The target is RelB, a bacterial protein annotated as an addiction module antitoxin.

Target sequence: MTYRLLYHPLVAEDIENLPENIKDRLQGAIEKRLAPDPVRAGRPLKQSLAGHRKMRVGDYRVIYRVLGDAIMVLKIGHRKDVYTKVKQRLISKPV

The site combines a strand near the target's N-terminus with neighbouring helices, and the binder is a nanobody.

Starting binder: QVQLVESGGGLVQPGRSLRLSCAASGYSISEYLMAWYRQAPGKQRELVASINVLGLTHYADSVKGRFTISRDNGKNTVYLQMNSLKPEDTAVYYCNVNLHRYWGQGTQVTVSS

This is the structural model for those sequences.
Amino acid sequence: MTYRLLYHPLVAEDIENLPENIKDRLQGAIEKRLAPDPVRAGRPLKQSLAGHRKMRVGDYRVIYRVLGDAIMVLKIGHRKDVYTKVKQRLISKPV
Amino acid sequence: QVQLVESGGGLVQPGRSLRLSCAASGYSISEYLMAWYRQAPGKQRELVASINVLGLTHYADSVKGRFTISRDNGKNTVYLQMNSLKPEDTAVYYCNVNLHRYWGQGTQVTVSS
């Protein structure tokens, strides 16, 4: 079963300045790993991010949650700061 | 091939309105996050507005309340209604489809008295 992909509107900002090869890898991972099997594509997050999951793509992370037959992609970012920034996003721009 | 064609730009006086269009071909926009960006001379390209599959939107603070992004999936087109235009809105405006890196050629908006 392939899940429907829903993006937080700010994801457009997350990917704007990434190199094209990184965008290609992220797109491929989302379409071929995440959408078909979000439980296996990533791992659950804990504490303040409980209920969310992360998929690793090189040095980048796709933060998402599963909502029925859909996957809400909340943020894409570098492993060094994505978790802090997604917490901020969820407070200031909730879905 | 995916093609995005922006139109609707021009030279206008401050306080006036413009409506930008982005007609897509080769892809159905109904399944993608759509966005408008702008780039003024000497500045970095910035997100202006985005709209997702469910119709949820985001606006840059500088345009919030003045600009409205919308989509017409039947016409495979996304719009940017720009009201109360200011000189600082002068830029080339670009349409973008989701994470697929498809960009139009851009349409110039110049706001000058």

Residues are numbered sequentially along each chain, not by an antibody scheme. Initially, the binder's CDR2 lies along target Leu6 to Leu10, its framework meets target Ala12, Glu13 and Glu16, and its CDR3 reaches target Tyr7, Val11, Ile15 and Gln27. Every structure and outcome here is a computational prediction, unconfirmed by experiment. Each variant is made from, and compared with, the best design so far, called the template.

Problem: What does L56I do in CDR2?

Solution: The modelled interface is essentially unchanged, and the template stays. Both leucine and isoleucine rest against target Pro9, which suggests that this nonpolar contact tolerates either branching pattern.

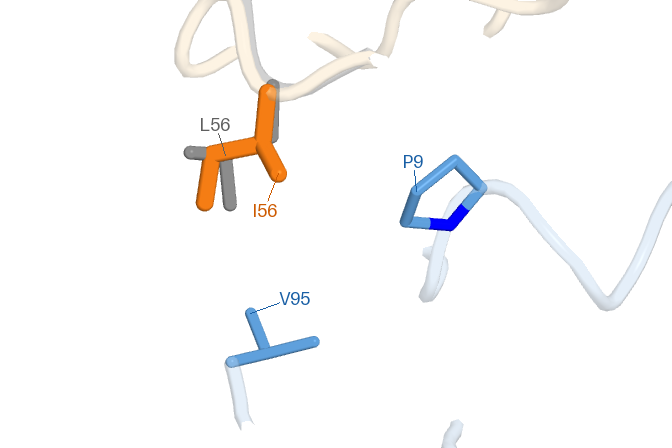
L56I beside target Pro9 and Val95, with the old side chain gray, the new one orange and target residues blue. These views use one predicted model apiece and draw its polar contacts as dashes; only those that persist from model to model count as bonds in the text.

Problem: How does N98D fare in CDR3?

Solution: It makes little difference and is not kept. Binder Asn98 only grazes target Tyr7. The aspartate makes a backbone hydrogen bond to target Gln27 but brings negative charge near target Glu31, so gain and penalty may cancel.

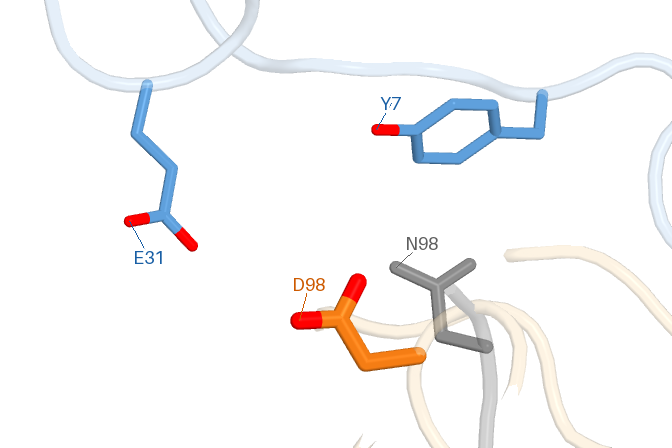
N98D with target Tyr7 and Glu31.

Problem: What follows from S50W/L56F/L99I, spanning CDR2 and CDR3?

Solution: The modelled interface deteriorates sharply. In the template, Ser50 hydrogen-bonds to the backbone of target Pro9, Leu56 leans on that proline, and Leu99 contacts target Tyr7, Val11 and Ile15. The variant cannot be placed reliably. Two new aromatic side chains may crowd the proline, but no mutation can be singled out.

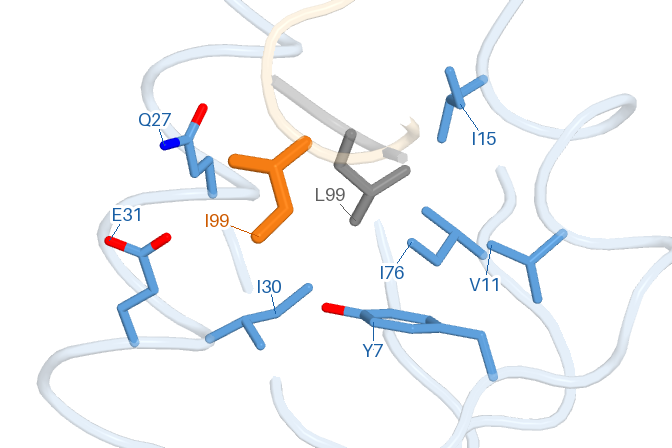
L99I overlaid on the template's pose, near target Tyr7, Val11 and Ile15.

Problem: What happens when CDR2 receives N52V/L54I/T57S?

Solution: The modelled interface deteriorates. Binder Val52 touches target Pro9 but cannot reproduce asparagine's hydrogen bond to the target Tyr7 backbone, and binder positions 53 and 54 lose target Leu6. Gains, including a backbone hydrogen bond from binder Ser57 to target Lys93, apparently fail to compensate.

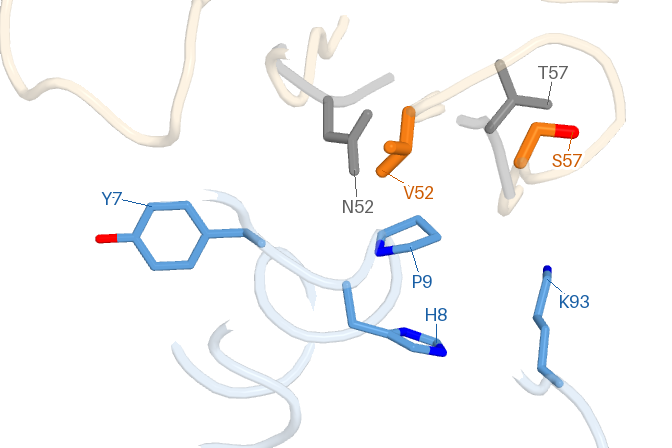
N52V and T57S with target Tyr7, His8, Pro9 and Lys93.

Problem: What is the effect of L99Y in CDR3?

Solution: A large deterioration follows, leaving no dependable pose. Binder Leu99 sits against target Tyr7, Val11 and Ile15, a nonpolar patch that may not accommodate tyrosine's rigid ring and hydroxyl.

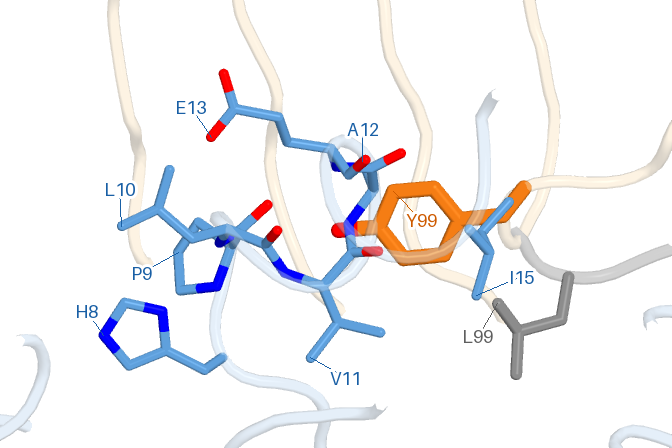
L99Y overlaid on the template's pose, near target Val11, Ala12 and Ile15.

Problem: And L99K at the same position?

Solution: Again the modelled interface deteriorates severely, and the binder's placement becomes uncertain. Lysine is flexible, but burying its charge on the hydrophobic surface that leucine covers is probably costly.

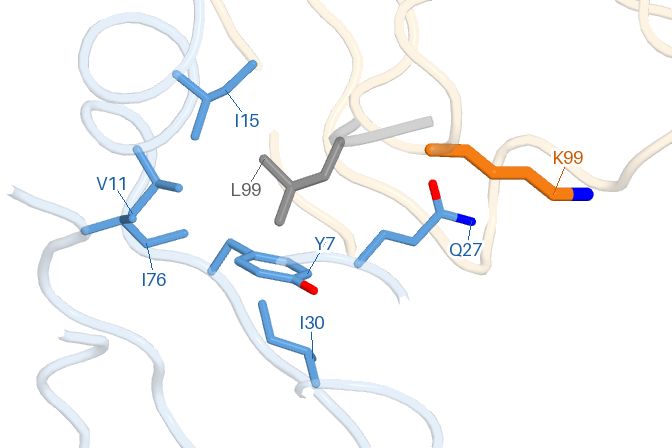
L99K overlaid on the template's pose, near target Tyr7, Val11 and Ile15.

Problem: What does R101S do in CDR3?

Solution: The modelled interface improves, and this variant becomes the template. Binder Arg101 hydrogen-bonds to target Gln27, whereas serine bonds to target Glu20 and Asp24. Binder Leu99 also trades target Tyr7 for Lys23, Leu26 and Gln27. The small hydroxyl side chain may let the loop settle against that helix.

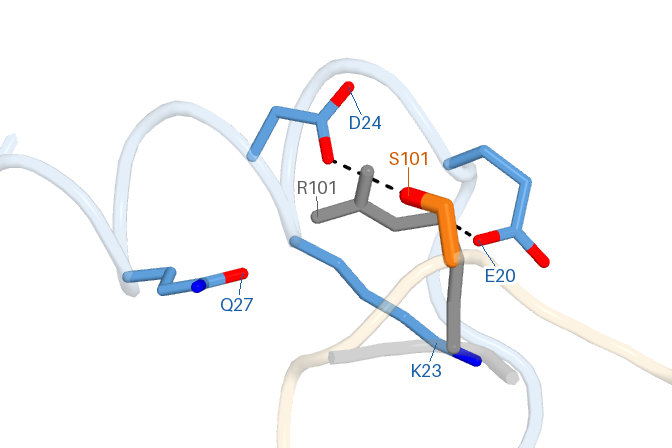
R101S with target Glu20, Lys23, Asp24 and Gln27.

Problem: How does V53A fare in CDR2?

Solution: It improves the modelled interface and joins R101S in the template. Alanine gives up most of valine's contact with target Leu6, while binder Glu31 in CDR1 gains a salt bridge to target Arg4. The benefit may therefore be indirect.

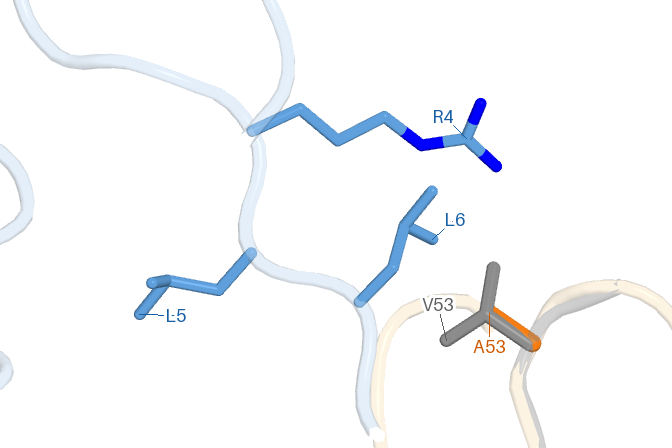
V53A with target Arg4, Leu5 and Leu6.

Problem: What happens when S101R restores the arginine?

Solution: The modelled interface deteriorates, so serine stays. Arginine forms a salt bridge with target Glu31 but surrenders serine's contacts with target Glu20 and Asp24, and binder Asn98 loses target Tyr7. A new charge pair need not outweigh what it displaces.

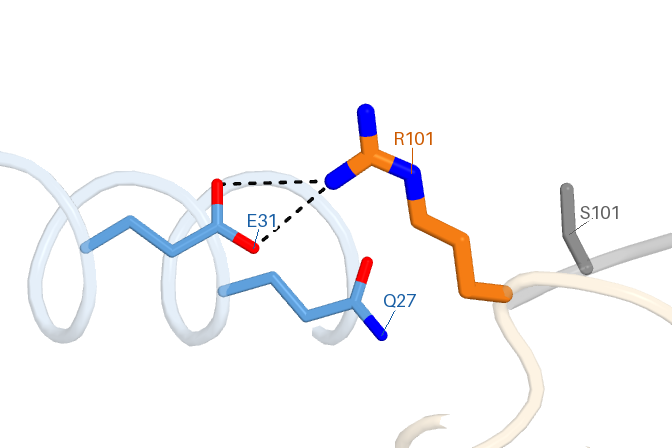
S101R with target Gln27 and Glu31, the old binder laid onto the new pose.

Problem: What comes of L54F/L56I/L99P, across CDR2 and CDR3?

Solution: Together they make the modelled interface deteriorate. Binder Phe54 retains target Leu6, and binder Ile56 retains target Pro9 but loses Val95. Binder Pro99 touches target Tyr7 and Gln27, without leucine's reach to Ile15, Leu26 and Ile76. Reduced hydrophobic packing is a plausible cause, though the mutations are not separated.

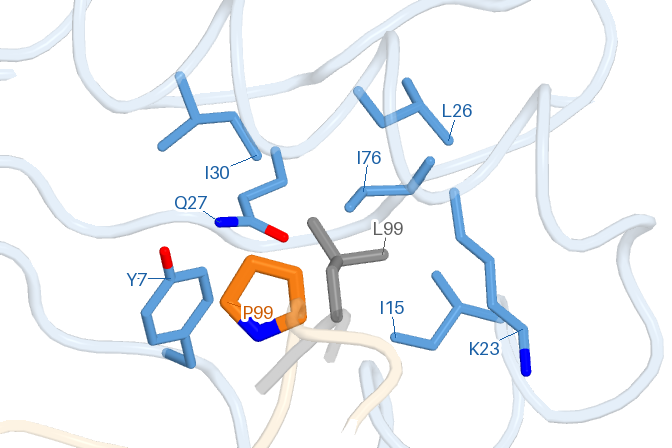
L99P with target Tyr7, Ile15, Leu26, Gln27 and Ile76.

Problem: How does the template respond to L99D?

Solution: Its modelled interface deteriorates greatly, and no reliable arrangement emerges. Leucine contacts target Ile15, Leu26, Gln27 and Ile76. A short, charged aspartate probably suits these largely nonpolar surroundings poorly.

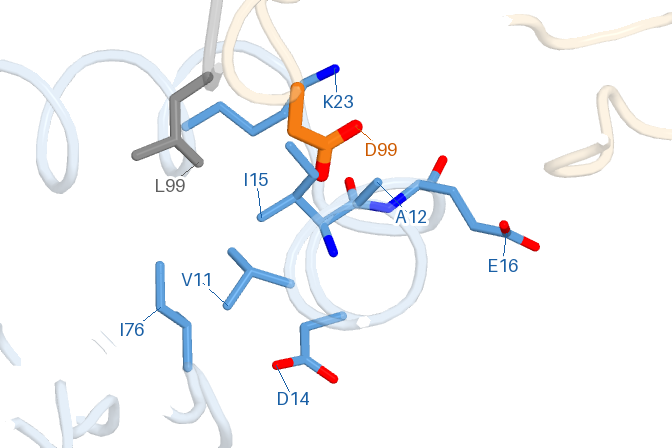
L99D overlaid on the template's pose, near target Val11, Asp14 and Ile15.

Problem: What does H100F change in CDR3?

Solution: The modelled interface holds level, and the template keeps histidine. Phenylalanine exchanges a hydrogen bond to target Gln27 for packing against target Ile15, Lys23, Leu26, Gln27 and Ile30. Meanwhile binder Leu33 loses target Val11 and Ala12, perhaps offsetting the broader contact.

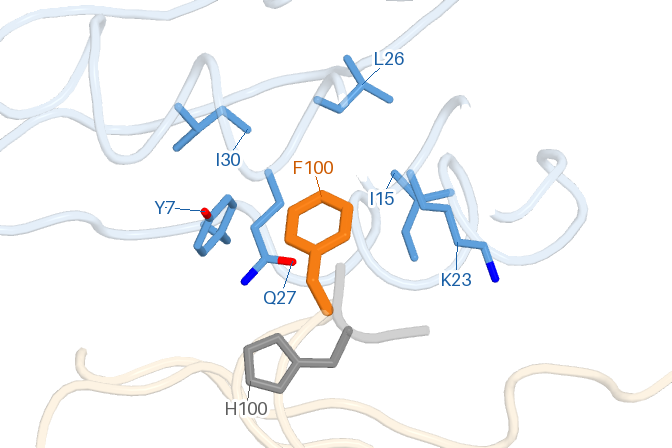
H100F with target Ile15, Lys23, Leu26, Gln27 and Ile30.

Problem: What about E31D in the binder's CDR1?

Solution: No clear change results, and glutamate stays. The shorter aspartate loses the salt bridge and merely brushes target Arg4 and Leu5, suggesting that this charge pair is dispensable here.

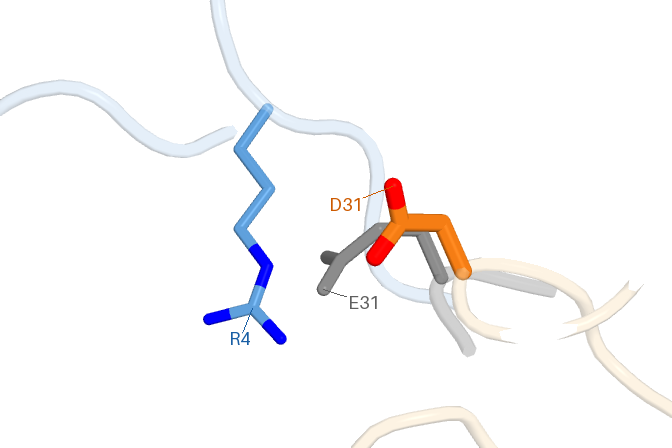
Binder mutation E31D with target Arg4.

Problem: How does A53F/H100F/S101R fare, across CDR2 and CDR3?

Solution: The modelled interface improves, and all three mutations enter the template. The pose shifts: binder Phe53 covers target Leu6 and Met72, where alanine offered little, and binder Phe100 meets target Ile15 and Lys23 as well as Gln27. Binder Arg101 leaves serine's partners and hardly reaches target Glu31. Alone, H100F is neutral and S101R unfavorable, so the gain may come from A53F or from the combination.

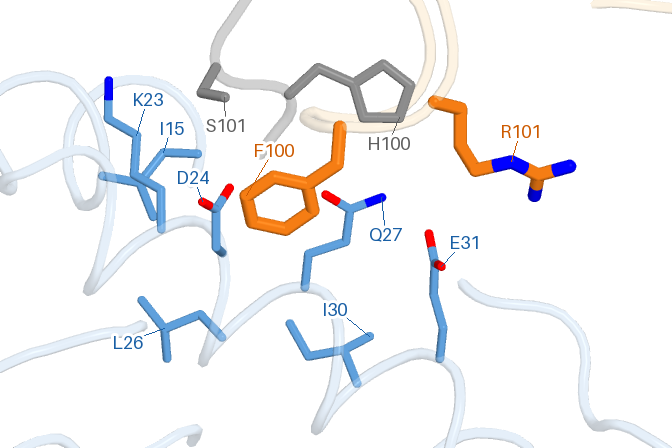
H100F and S101R with target Ile15, Lys23, Gln27 and Glu31.

Problem: What is the effect of N98I in CDR3?

Solution: The modelled interface deteriorates markedly. Isoleucine keeps asparagine's contact with target Tyr7 and adds Ala12 and Ile15, but the pose shifts, and packing against target Arg4, Pro9 and Glu16 is reduced. The local gain seems to come at the expense of the wider fit.

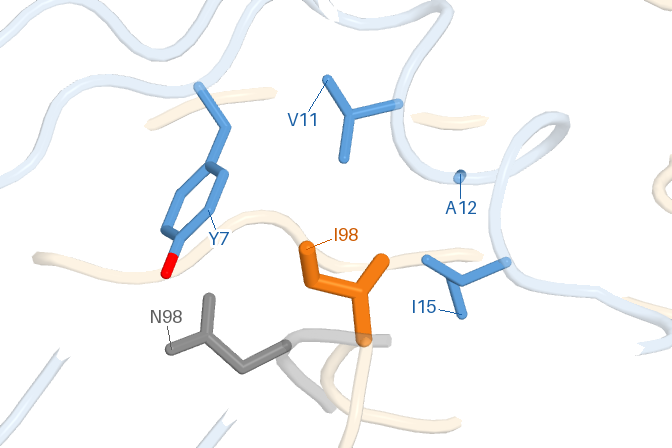
N98I with target Tyr7, Ala12 and Ile15, the old binder laid onto the new pose.

Problem: What does L56P do in CDR2?

Solution: It brings a steep deterioration of the modelled interface. Leucine spans target Pro9 and Val95, while proline keeps only the latter. The lost packing, and perhaps proline's constrained backbone, could explain the result.

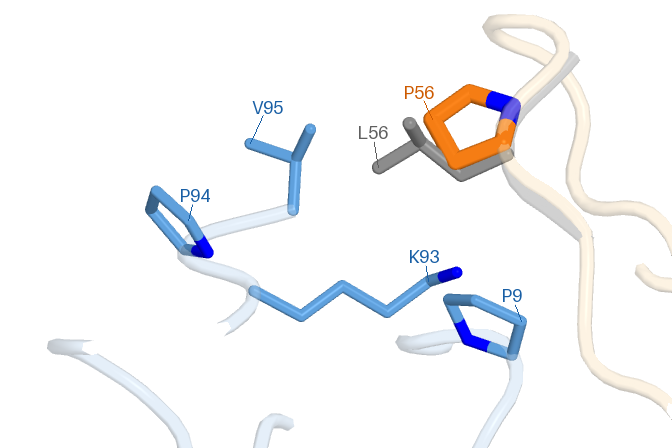
L56P with target Pro9, Lys93, Pro94 and Val95.

Problem: How does N52V behave on its own in CDR2?

Solution: The modelled interface deteriorates heavily. Valine still touches target Pro9, but the hydrogen bond to the target Tyr7 backbone disappears, and binder His58 loses the proline. Asparagine's amide probably helps align the loop with the target strand.

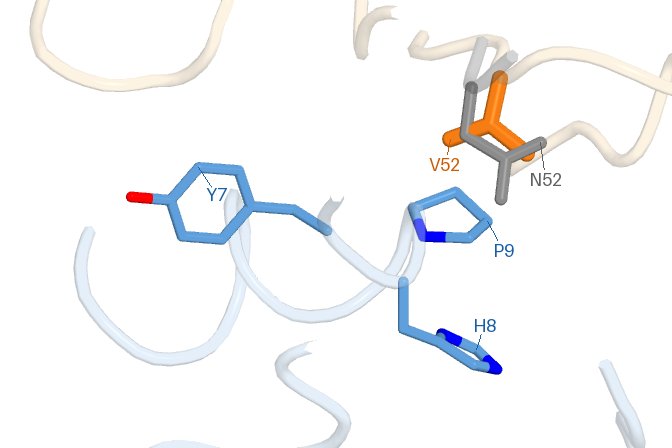
N52V with target Tyr7, His8 and Pro9.

Problem: What results from L33M/F53V/L56G, across CDR1 and CDR2?

Solution: A large deterioration of the modelled interface leaves the template in place. Binder Met33 adds target Ala12, but binder Val53 loses target Met72, and binder Gly56 loses target Val95 and scarcely meets Pro9. Thinner CDR2 packing is a likely cause, though individual effects are unresolved.

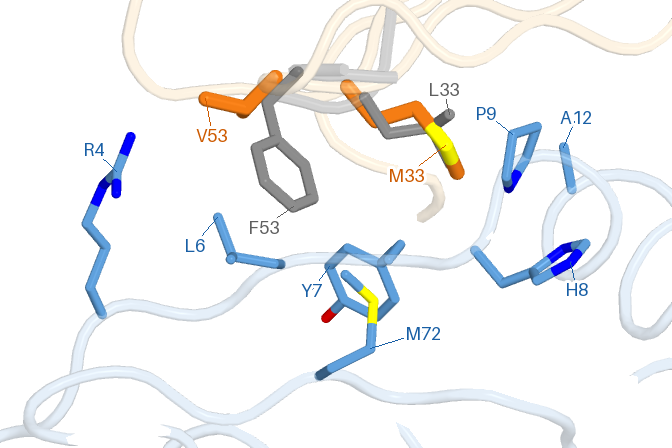
L33M and F53V with target Leu6, Tyr7, Pro9, Ala12 and Met72.

The best design is the one produced by A53F/H100F/S101R. Because position 101 returns to arginine, it differs from the start only by V53F/H100F. Its modelled interface is confidently predicted and much improved over the starting one.

Final binder: QVQLVESGGGLVQPGRSLRLSCAASGYSISEYLMAWYRQAPGKQRELVASINFLGLTHYADSVKGRFTISRDNGKNTVYLQMNSLKPEDTAVYYCNVNLFRYWGQGTQVTVSS

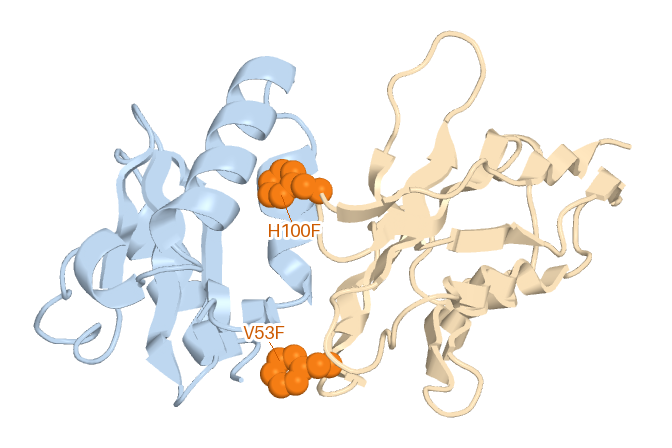
The final complex, with the target pale blue, the binder pale orange and side chains that differ from the start as orange spheres.

The predictions favor a binder that combines hydrogen bonds to this target's backbone with fitted nonpolar side chains. In CDR2, Ser50 and Asn52 bond to the backbone of target Pro9 and Tyr7, respectively. Position 56 suits leucine, or isoleucine in the starting design, against target Pro9, and binder His58 hydrogen-bonds to target Glu13. Binder Leu33 and framework Leu47 extend the packing.

In CDR3, the predictions favor Leu99 on the hydrophobic patch around target Ile15, with a small polar residue at 98. Aromatic rings at binder positions 53 and 100 are favored as a pair, one reaching target Leu6 and Met72, the other Ile15, Lys23 and Gln27. Salt bridges appear secondary, and serine beats arginine at 101 in the designs lacking those rings.

The changes to avoid, according to these predictions, are charge or tyrosine at binder position 99, valine at 52, proline at 56 and isoleucine at 98, along with combinations that crowd or strip the packing around target Pro9.